Substitutions in an antibody Fv against a Shewanella Hpt domain-containing protein

Target, an Hpt domain-containing protein from Shewanella: MEHYQQFLDTLDNDTDMVDIILNMYKEEHGEDIIKIKSSYADKNLDELFHVSHSLKGVISNFFEQEICDLLENIETSSKSGEVPPSEVIDTVCHKIEGLNQQIDKILMS

Starting Fv, numbered sequentially along VH and along VL: VH: EVQLVESGGSVVQPGRALRLSCAASGITISTPNMYWVRQAPGKGLEWLGVIIPYGGSTYYADSVKGRFTISRDNSKNTLYLQMNSLRIEDTAVYYCAKNNSKSLFDYYLMDVWGQGTTVTVSS VL: QSVLTQPRSVSGSPGQSVTISCTGTSSNNVGYNFVSWYQQHPGKAPKFMIYDNSNRASGVPDRFSGSKSGNTASLIISGLQAEDEADYYCSSDAGFFRLVFGGGTQLTVL

Modelled complex:
């Protein structure tokens, strides 16, 4: 997480709460890359909207602006009935994978 | 039927302390996020802080951080707001509220509110 | 920090529709957060109306709807009735567990 200190500051440096939040993120959103890819492959715009919307809400509190911008693009396209560009899907999934790896490192430390 | 009832509002002088209570019924007070919100006369709503279920951690708005403390007593099913070093600008109606206790990530909503208790800080 | 801007007042006639906007600052975008809406009649506590931008709370009439586009959330009240005359507040998160309210909008039904 490039903005880990900013996230930690909003929690008054409560590292026990950071662990709770990051573990809940893994439980609730750890499979969201798979959901995004399968919804895109199936052209299921309703599911693509809901996954991107929910995930954006959580990730905004990690201060990951580029991921949030990509998720907003997917959310907006899906709500209007348009399939998002494949490069947006590929890019956001790659960035979320990187974020999830950094979260795993934080939880192991 | 979930109900929240605030009490303890009074008229106090600047620099004094006051403790507000919020009695819950129809829920267990430690299950949801519990919030304090205030509204100065003729003004809008101001979020003050929260106590969350996990470990009872608390977070505060900058305007009250260091002066106000949120706590709960699970045996009495009651939320508290301890207000120290009161100022004239703390004059307001004080509300307690709760979220839906389904997920930590539902912290952005306050589905049940109390009716408020009035605090007046004046010389 | 996050400031949510609402118009001070809006008005409409019975049966009309009104829209109340809630716009985040450039440093905090409403589009990244879940917006909720609260109705407050004079002397009463706020009432939970809309959450997650567009979901109605239990018991809220379907003439109340919410939406969000980019940096602006909207509360739309159709079929305006006299009892809709109240103050309306938007709220959004400002980090985990932290919330902020908009300044409030006074709705007058003429």
């Amino acid at each position: 997480m490039e903005h880990y200190q900013q996230f930690l500051d909003t929690l008054d440096n409560d590292t026990d709460m950071v662990d709770i939040i990051l573990n809940m993120y893994k439980e609730e959103h750890g499979e969201d890359i798979i959901k995004i890819k399968s919804s895109y492959a199936d052209k299921n715009l309703d599911e693509l909207f809901h996954v991107s919307h929910s995930l954006k809400g959580v990730i905004s509190n990690f201060f990951e602006q580029e991921i949030c911008d990509l998720l907003e693009n997917i959310e907006t396209s899906s709500k209007s009935g348009e399939v998002p560009p494949s490069e947006v899907i590929d890019t956001v999934c790659h960035k979320i994978e990187g974020l999830n790896q950094q979260i795993d490192k934080i939880l192991m430390s | 039927e979930v109900q929240l009832v605030e009490s303890g509002g009074s008229v106090v002088q600047p620099g004094r302390a006051l403790r507000l209570s919020c009695a819950a019924s129809g829920i267990t007070i430690s299950t949801p996020n519990m919030y304090w919100v205030r509204q100065a006369p003729g003004k809008g709503l101001e979020w003050l802080g929260v106590i969350i279920p996990y470990g009872g951690s608390t977070y505060y708005a900058d305007s009250v951080k260091g002066r106000f403390t949120i706590s709960r007593d699970n045996s009495k099913n009651t939320l508290y707001l301890q207000m120290n070093s009161l100022r004239i600008e703390d004059t307001a109606v004080y509300y307690c509220a709760k979220n839906n206790s389904k997920s930590l990530f539902d912290y952005y909503l306050m589905d049940v509110w109390g009716q408020g208790t009035t605090v007046t800080v004046s010389s | 920090q996050s400031v949510l801007t609402q118009p001070r007042s809006v008005s409409g006639s019975p049966g009309q529709s009104v829209t109340i906007s809630c716009t985040g600052t450039s440093s905090n975008n409403v589009g990244y957060n879940f917006v909720s809406w609260y109705q407050q009649h004079p002397g009463k506590a706020p009432k939970f109306m809309i959450y997650d931008n567009s979901n109605r709370a239990s018991g809220v009439p379907d003439r109340f709807s919410g939406s969000k586009s980019g940096n602006t959330a909207s509360l739309i009240i159709s079929g305006l009735q006299a009892e809709d005359e109240a103050d309306y507040y938007c709220s959004s998160d400002a980090g985990f567990f932290r919330l902020v309210f908009g300044g409030g909008t006074q709705l007058t039904v003429l």

All structures and binding effects here were computed, not measured, and may be mistaken.

Candidate 1. VL F96S, in CDR-L3, greatly lowered predicted affinity. The phenylalanine had rested against target F7, I21, V58, N61 and F62, and with serine no reliable complex could be modelled. A small polar side chain probably could not fill this mostly hydrophobic pocket.

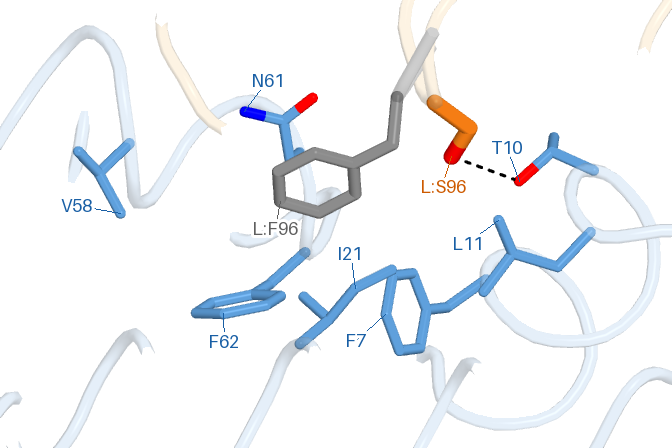
VL F96S near target F7, I21, V58, N61 and F62, with the old side chain gray, the new one orange and target residues blue. Here and below, any dashes link polar atoms that lie close in one sampled model; a bond that most other predictions lack is treated as absent in the text.

Candidate 2. VH Y54F, in CDR-H2, had no clear effect on modelled binding. Tyrosine had touched target I20, whereas phenylalanine touched target M24. Either ring suited this nonpolar surface, and the hydroxyl appeared dispensable. The parent sequence was kept.

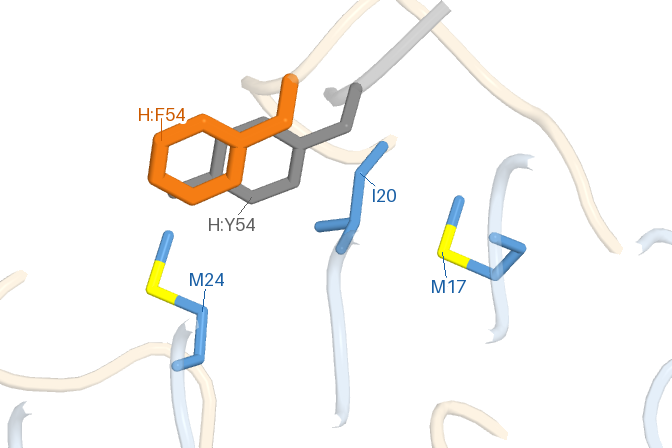
VH Y54F with target M17, I20 and M24.

Candidate 3. VH N100L in CDR-H3, with VL G31R and F34Y in CDR-L1, was predicted to be affinity-neutral and was not kept. Neither residue at VH 100 made lasting contact. VL R31 lost the glycine's backbone hydrogen bond to target K56 and formed nothing steady instead. VL Y34 preserved the ring's packing on target H53 and G57, reached K56 and hydrogen-bonded to the H53 backbone. Gains and losses may have cancelled.

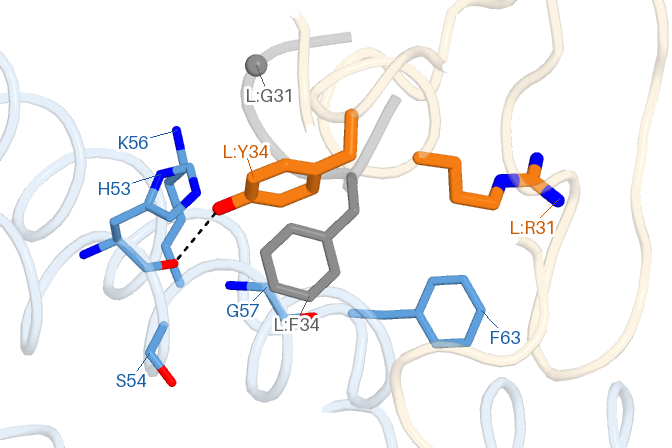
VL F34Y and G31R with target H53, K56, G57 and F63.

Candidate 4. The variant carrying VH S57D, VH Y107R and VL R98L was expected to associate less readily than the parent sequence. In CDR-H2, VH D57 touched target M17 but replaced a hydrogen bond to target D14 with two negative charges side by side. In CDR-H3, VH R107 retained the hydrogen bond to target N61. In CDR-L3, VL L98 gave up a salt bridge to target D12 and a hydrogen bond to the T10 backbone. The pose moved, and framework VH K65 also lost target D12. A poorer charge match to this acidic loop was a plausible cause, though no substitution was isolated.

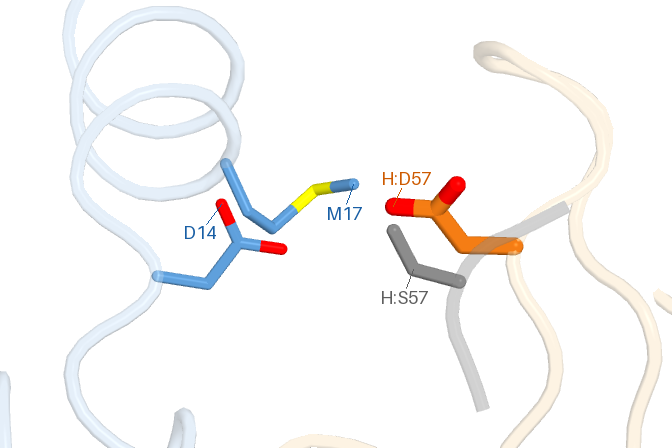
VH S57D with target D14 and M17.

Candidate 5. VH Y59L, VL Y32E and VL F96W together seemed binding-neutral in the prediction, so the parent sequence stayed. In CDR-H2, VH L59 moved its contact from target L11 to M17. In CDR-L1, VL E32 exchanged the tyrosine's broad packing and hydrogen bond to target D69 for a hydrogen bond to Q65. VL W96 filled the phenylalanine's pocket, adding target L11 and a hydrogen bond to the N61 backbone. The larger ring apparently fitted and may have offset losses elsewhere.

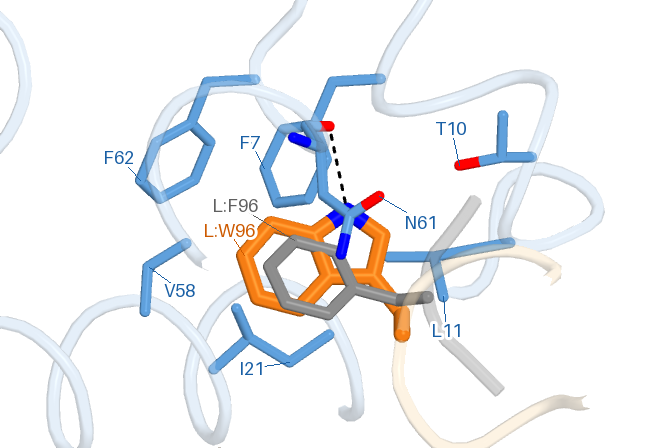
VL F96W with target F7, L11, I21, V58, N61 and F62.

Candidate 6. VL F34L lowered predicted affinity. Phenylalanine had lain over target H53 and G57, while leucine held no stable contact, and VL G31 lost its hydrogen bond to target K56. Glycine leaves a flat spot on a helix, which a ring probably covered better than a shorter, branched side chain.

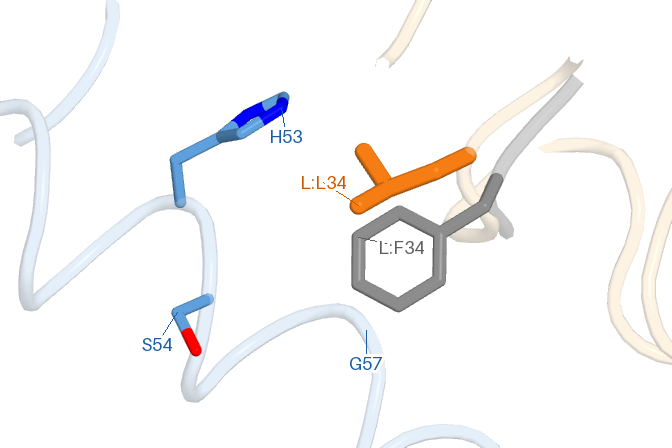
VL F34L with target H53, S54 and G57.

Candidate 7. VL G95A, in CDR-L3, was strongly favorable for modelled binding and gave the new parent sequence. Glycine had only grazed target N61, and alanine grazed T10 as well, too little to explain the gain. Elsewhere, VH F105 picked up target I21, VL N29 reached Q65 and VL V30 reached F63, while VL G31 and Y32 lost contacts with target K56. Alanine restricts the backbone more than glycine and may have steadied the loop carrying VL F96 and F97.

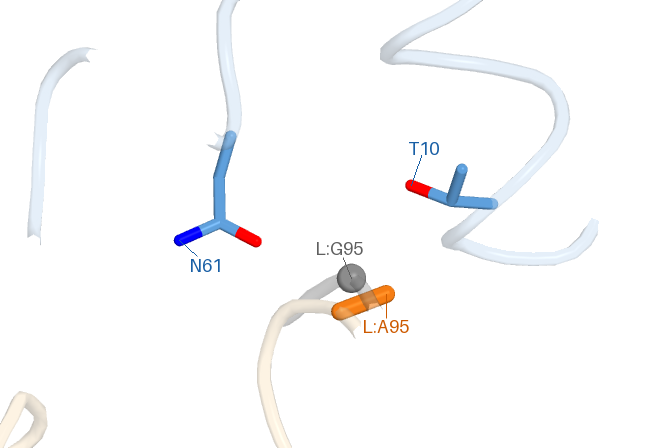
VL G95A with target T10 and N61.

Candidate 8. VH G55R, in CDR-H2, was computed to be affinity-reducing. Glycine had made no lasting contact, and arginine merely brushed target I20, forming no salt bridge. VL F96 also lost a backbone hydrogen bond to target N61. The long charged side chain seemed to gain little in return for this disturbance.

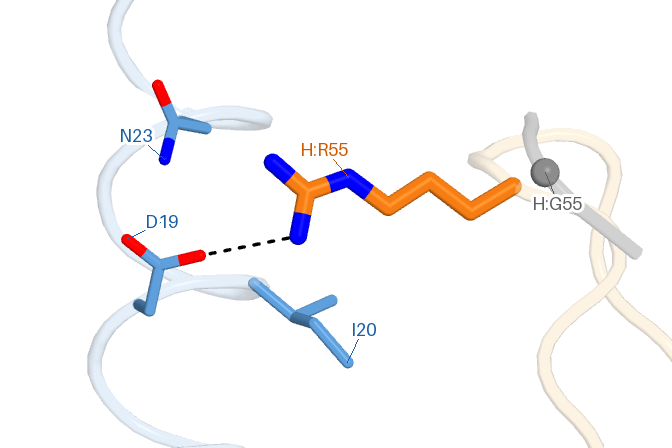
VH G55R with target D19, I20 and N23, the old binder superimposed on the new pose.

Candidate 9. The VL F96M variant was expected to associate about as readily as the parent sequence and was set aside. Methionine kept target I21 and N61 and added L11, but lost F7, V58, F62 and the backbone hydrogen bond to N61. VL G31 and Y32 regained target K56. A flexible hydrophobic side chain apparently could stand in for the ring.

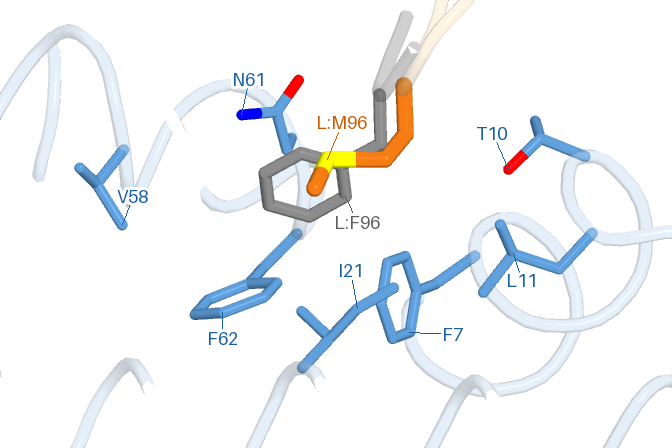
VL F96M with target F7, L11, I21, V58, N61 and F62.

Candidate 10. VH Y59L with VL F97G and R98Y seemed, in the prediction, to hurt binding severely. No dependable pose emerged. Previously, VH Y59 had covered target L11, VL F97 in CDR-L3 had nestled among target L11, M17 and I21, and VL R98 had held target T10 and D12. Removing a ring from the hydrophobic patch and a charge from its edge was probably too much, but the individual costs were unresolved.

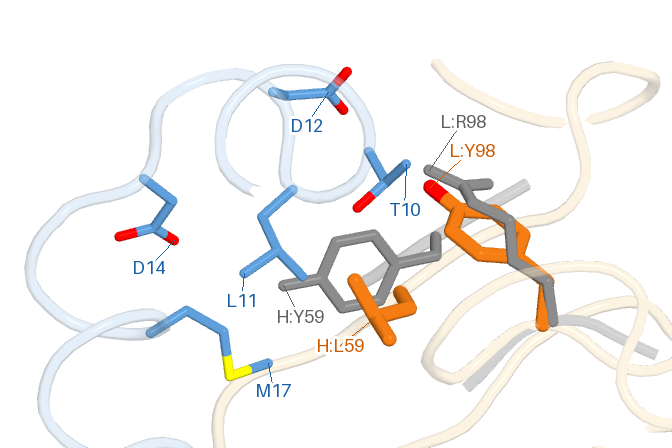
VH Y59L and VL R98Y with target T10, L11, D12, D14 and M17.

Candidate 11. VL F96H sharply lowered predicted affinity. The phenylalanine's contacts, from target F7 and I21 to F62, gave way to an uncertain pose. Histidine is aromatic but polar. Since serine had also fared badly while methionine and, in combination, tryptophan were tolerated, the pocket seemed to need hydrophobic bulk more than a ring.

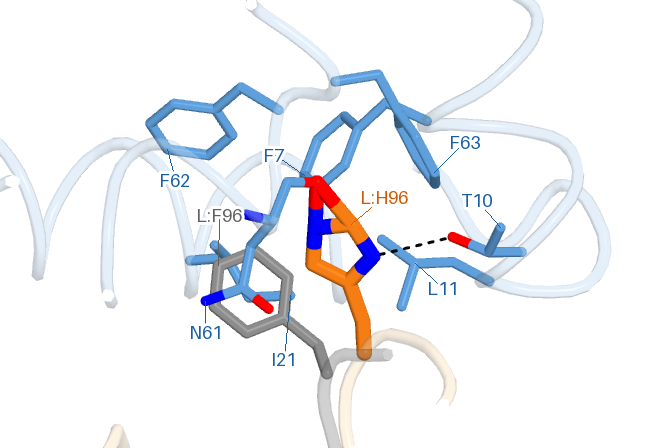
VL F96H with target F7, L11, I21, N61 and F62.

Candidate 12. VL F34L, now alongside VL A95, was strongly unfavorable for modelled binding. Leucine kept target H53 but lost G57. VL Y32 gained contacts with target Q65 and C68, while VL N29 and V30 lost those acquired in candidate 7. Again, leucine appeared unable to cover the flat helix surface.

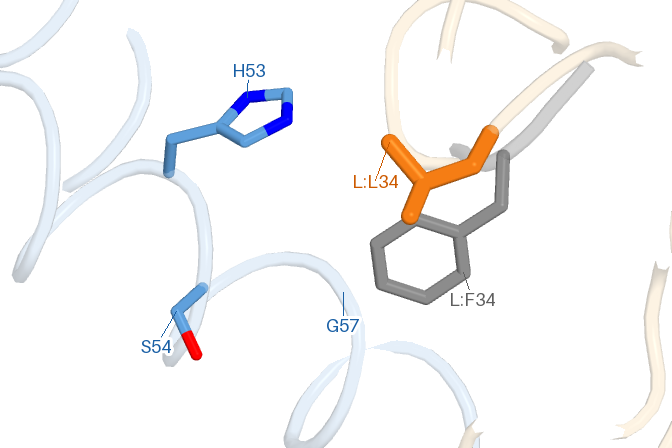
VL F34L with target H53, S54 and G57.

Candidate 13. VH G55R and G56S with VL F96M were predicted to be affinity-enhancing, and all three entered the parent sequence. Where glycine had offered nothing, VH R55 formed salt bridges with target D14 and D16 and lay along M17 and I20. Its CDR-H2 neighbor VH S56, like the glycine before it, made no stable contact. VL M96 touched target F7, I21 and N61 but not V58 or F62. Alone, VH G55R had been unfavorable and VL F96M neutral, so the gain seemed to depend on the combination. Serine may have turned the arginine toward the aspartates, but it was never tested separately.

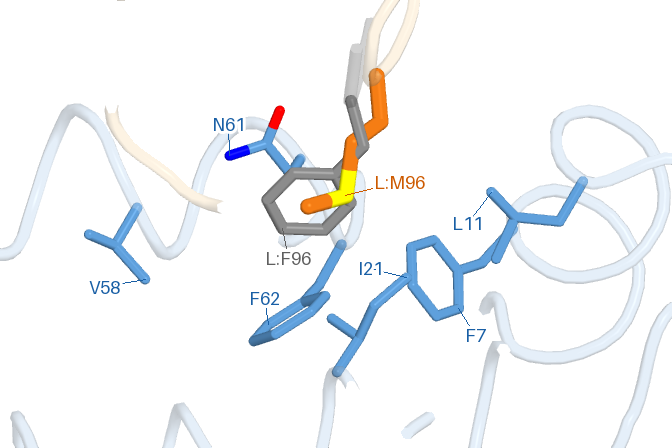
VL F96M with target F7, L11, I21, V58, N61 and F62.

Candidate 14. The variant with VH S103D, VL F34V and VL R98F was expected to associate far less readily than the parent sequence. In CDR-H3, VH D103 replaced a hydrogen bond to target E28 with likely charge repulsion. VL V34 lost target H53 and G57. VL F98 only skimmed target T10, without the arginine's hydrogen bond or its salt bridge to D12. VH R55 also lost its salt bridge to target D16. Any of the three substitutions could have contributed.

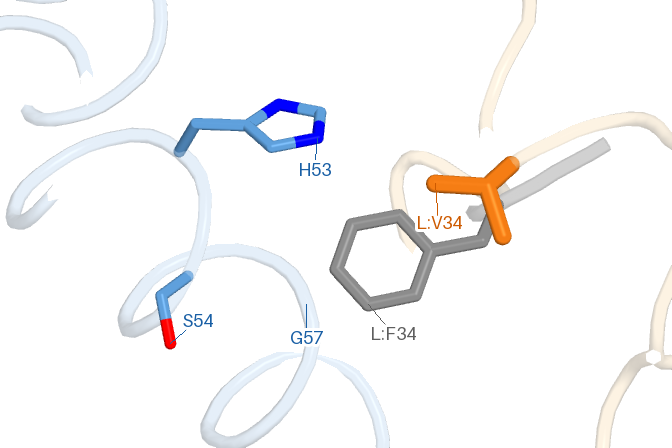
VL F34V with target H53, S54 and G57.

Candidate 15. VH F105L, in CDR-H3, seemed to hurt predicted binding badly. Phenylalanine had sat among target I21, M24, Y25, V58 and F62, and leucine no longer reached I21 or F62. VH R55 and L104 also lost their packing on target M17. Leucine probably underfilled the site and loosened its surroundings.

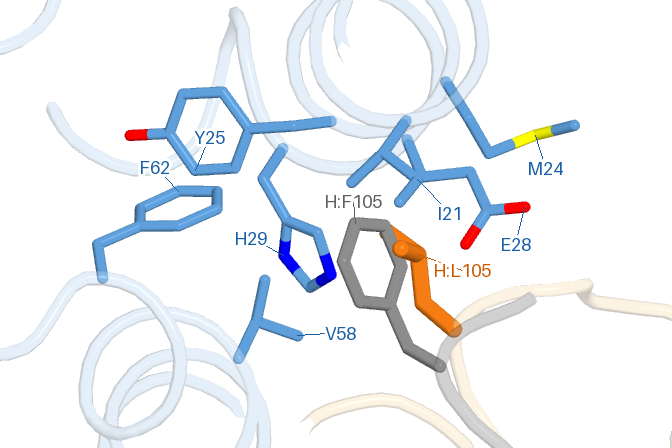
VH F105L with target I21, M24, Y25, V58 and F62.

Candidate 16. VL G31F raised predicted affinity and was kept. Glycine had made only glancing contact with target E72, whereas phenylalanine settled against target S60, N61 and F63. The ring probably buried additional surface at the edge of the interface, where arginine had found no steady partner in candidate 3.

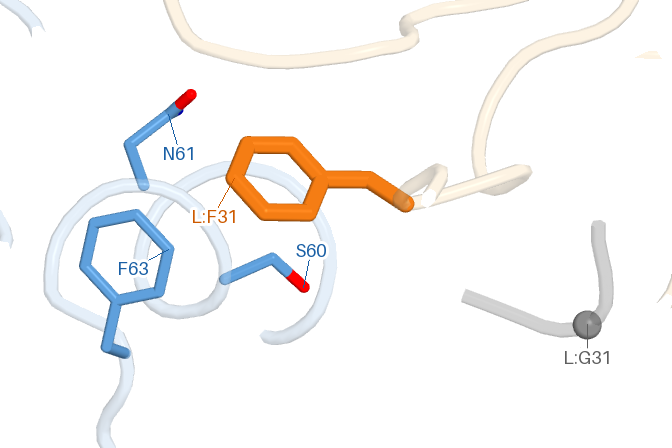
VL G31F with target S60, N61 and F63, the old binder superimposed on the new pose.

Candidate 16 was the best design overall, carrying VH G55R and G56S and VL G31F, G95A and F96M. It had a confidently modelled interface and was predicted to bind far better than the starting Fv.

Final sequence: VH: EVQLVESGGSVVQPGRALRLSCAASGITISTPNMYWVRQAPGKGLEWLGVIIPYRSSTYYADSVKGRFTISRDNSKNTLYLQMNSLRIEDTAVYYCAKNNSKSLFDYYLMDVWGQGTTVTVSS VL: QSVLTQPRSVSGSPGQSVTISCTGTSSNNVFYNFVSWYQQHPGKAPKFMIYDNSNRASGVPDRFSGSKSGNTASLIISGLQAEDEADYYCSSDAAMFRLVFGGGTQLTVL

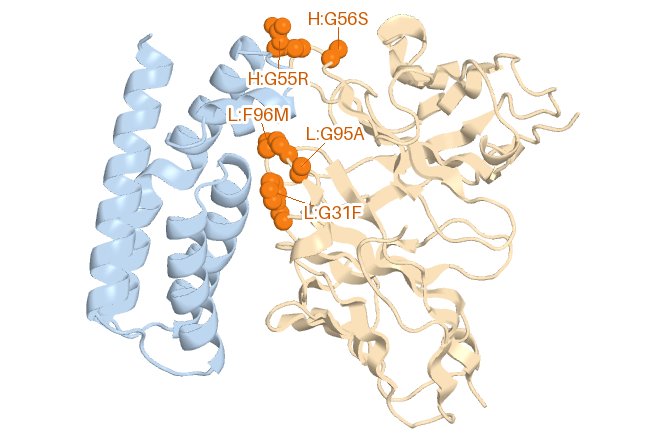
The final complex, with the target pale blue, the binder pale orange and side chains that differ from the start as orange spheres.

The predictions favored a binder that filled the hydrophobic surface around target L11, M17, I21, M24 and V58. That meant phenylalanine over leucine at VH 105, and phenylalanine or methionine, possibly tryptophan, at VL 96, avoiding serine and histidine. VL F97 shared this surface, though it was never changed alone. Alanine was preferred to glycine at VL 95. Rings suited VL 34, over target H53 and G57, and VL 31, beside target F63, while leucine at VL 34 was costly.

Along the target's acidic edge, the predictions favored positive or neutral polar partners: VH K65 for D12, VH S103 for E28, and VH R55 for D14 and D16, the last helping only alongside VH S56 and VL M96. Aspartate at VH 57 or 103 and replacement of VL R98 occurred only in combinations predicted to weaken binding, so the predictions argued against them too, with less certainty.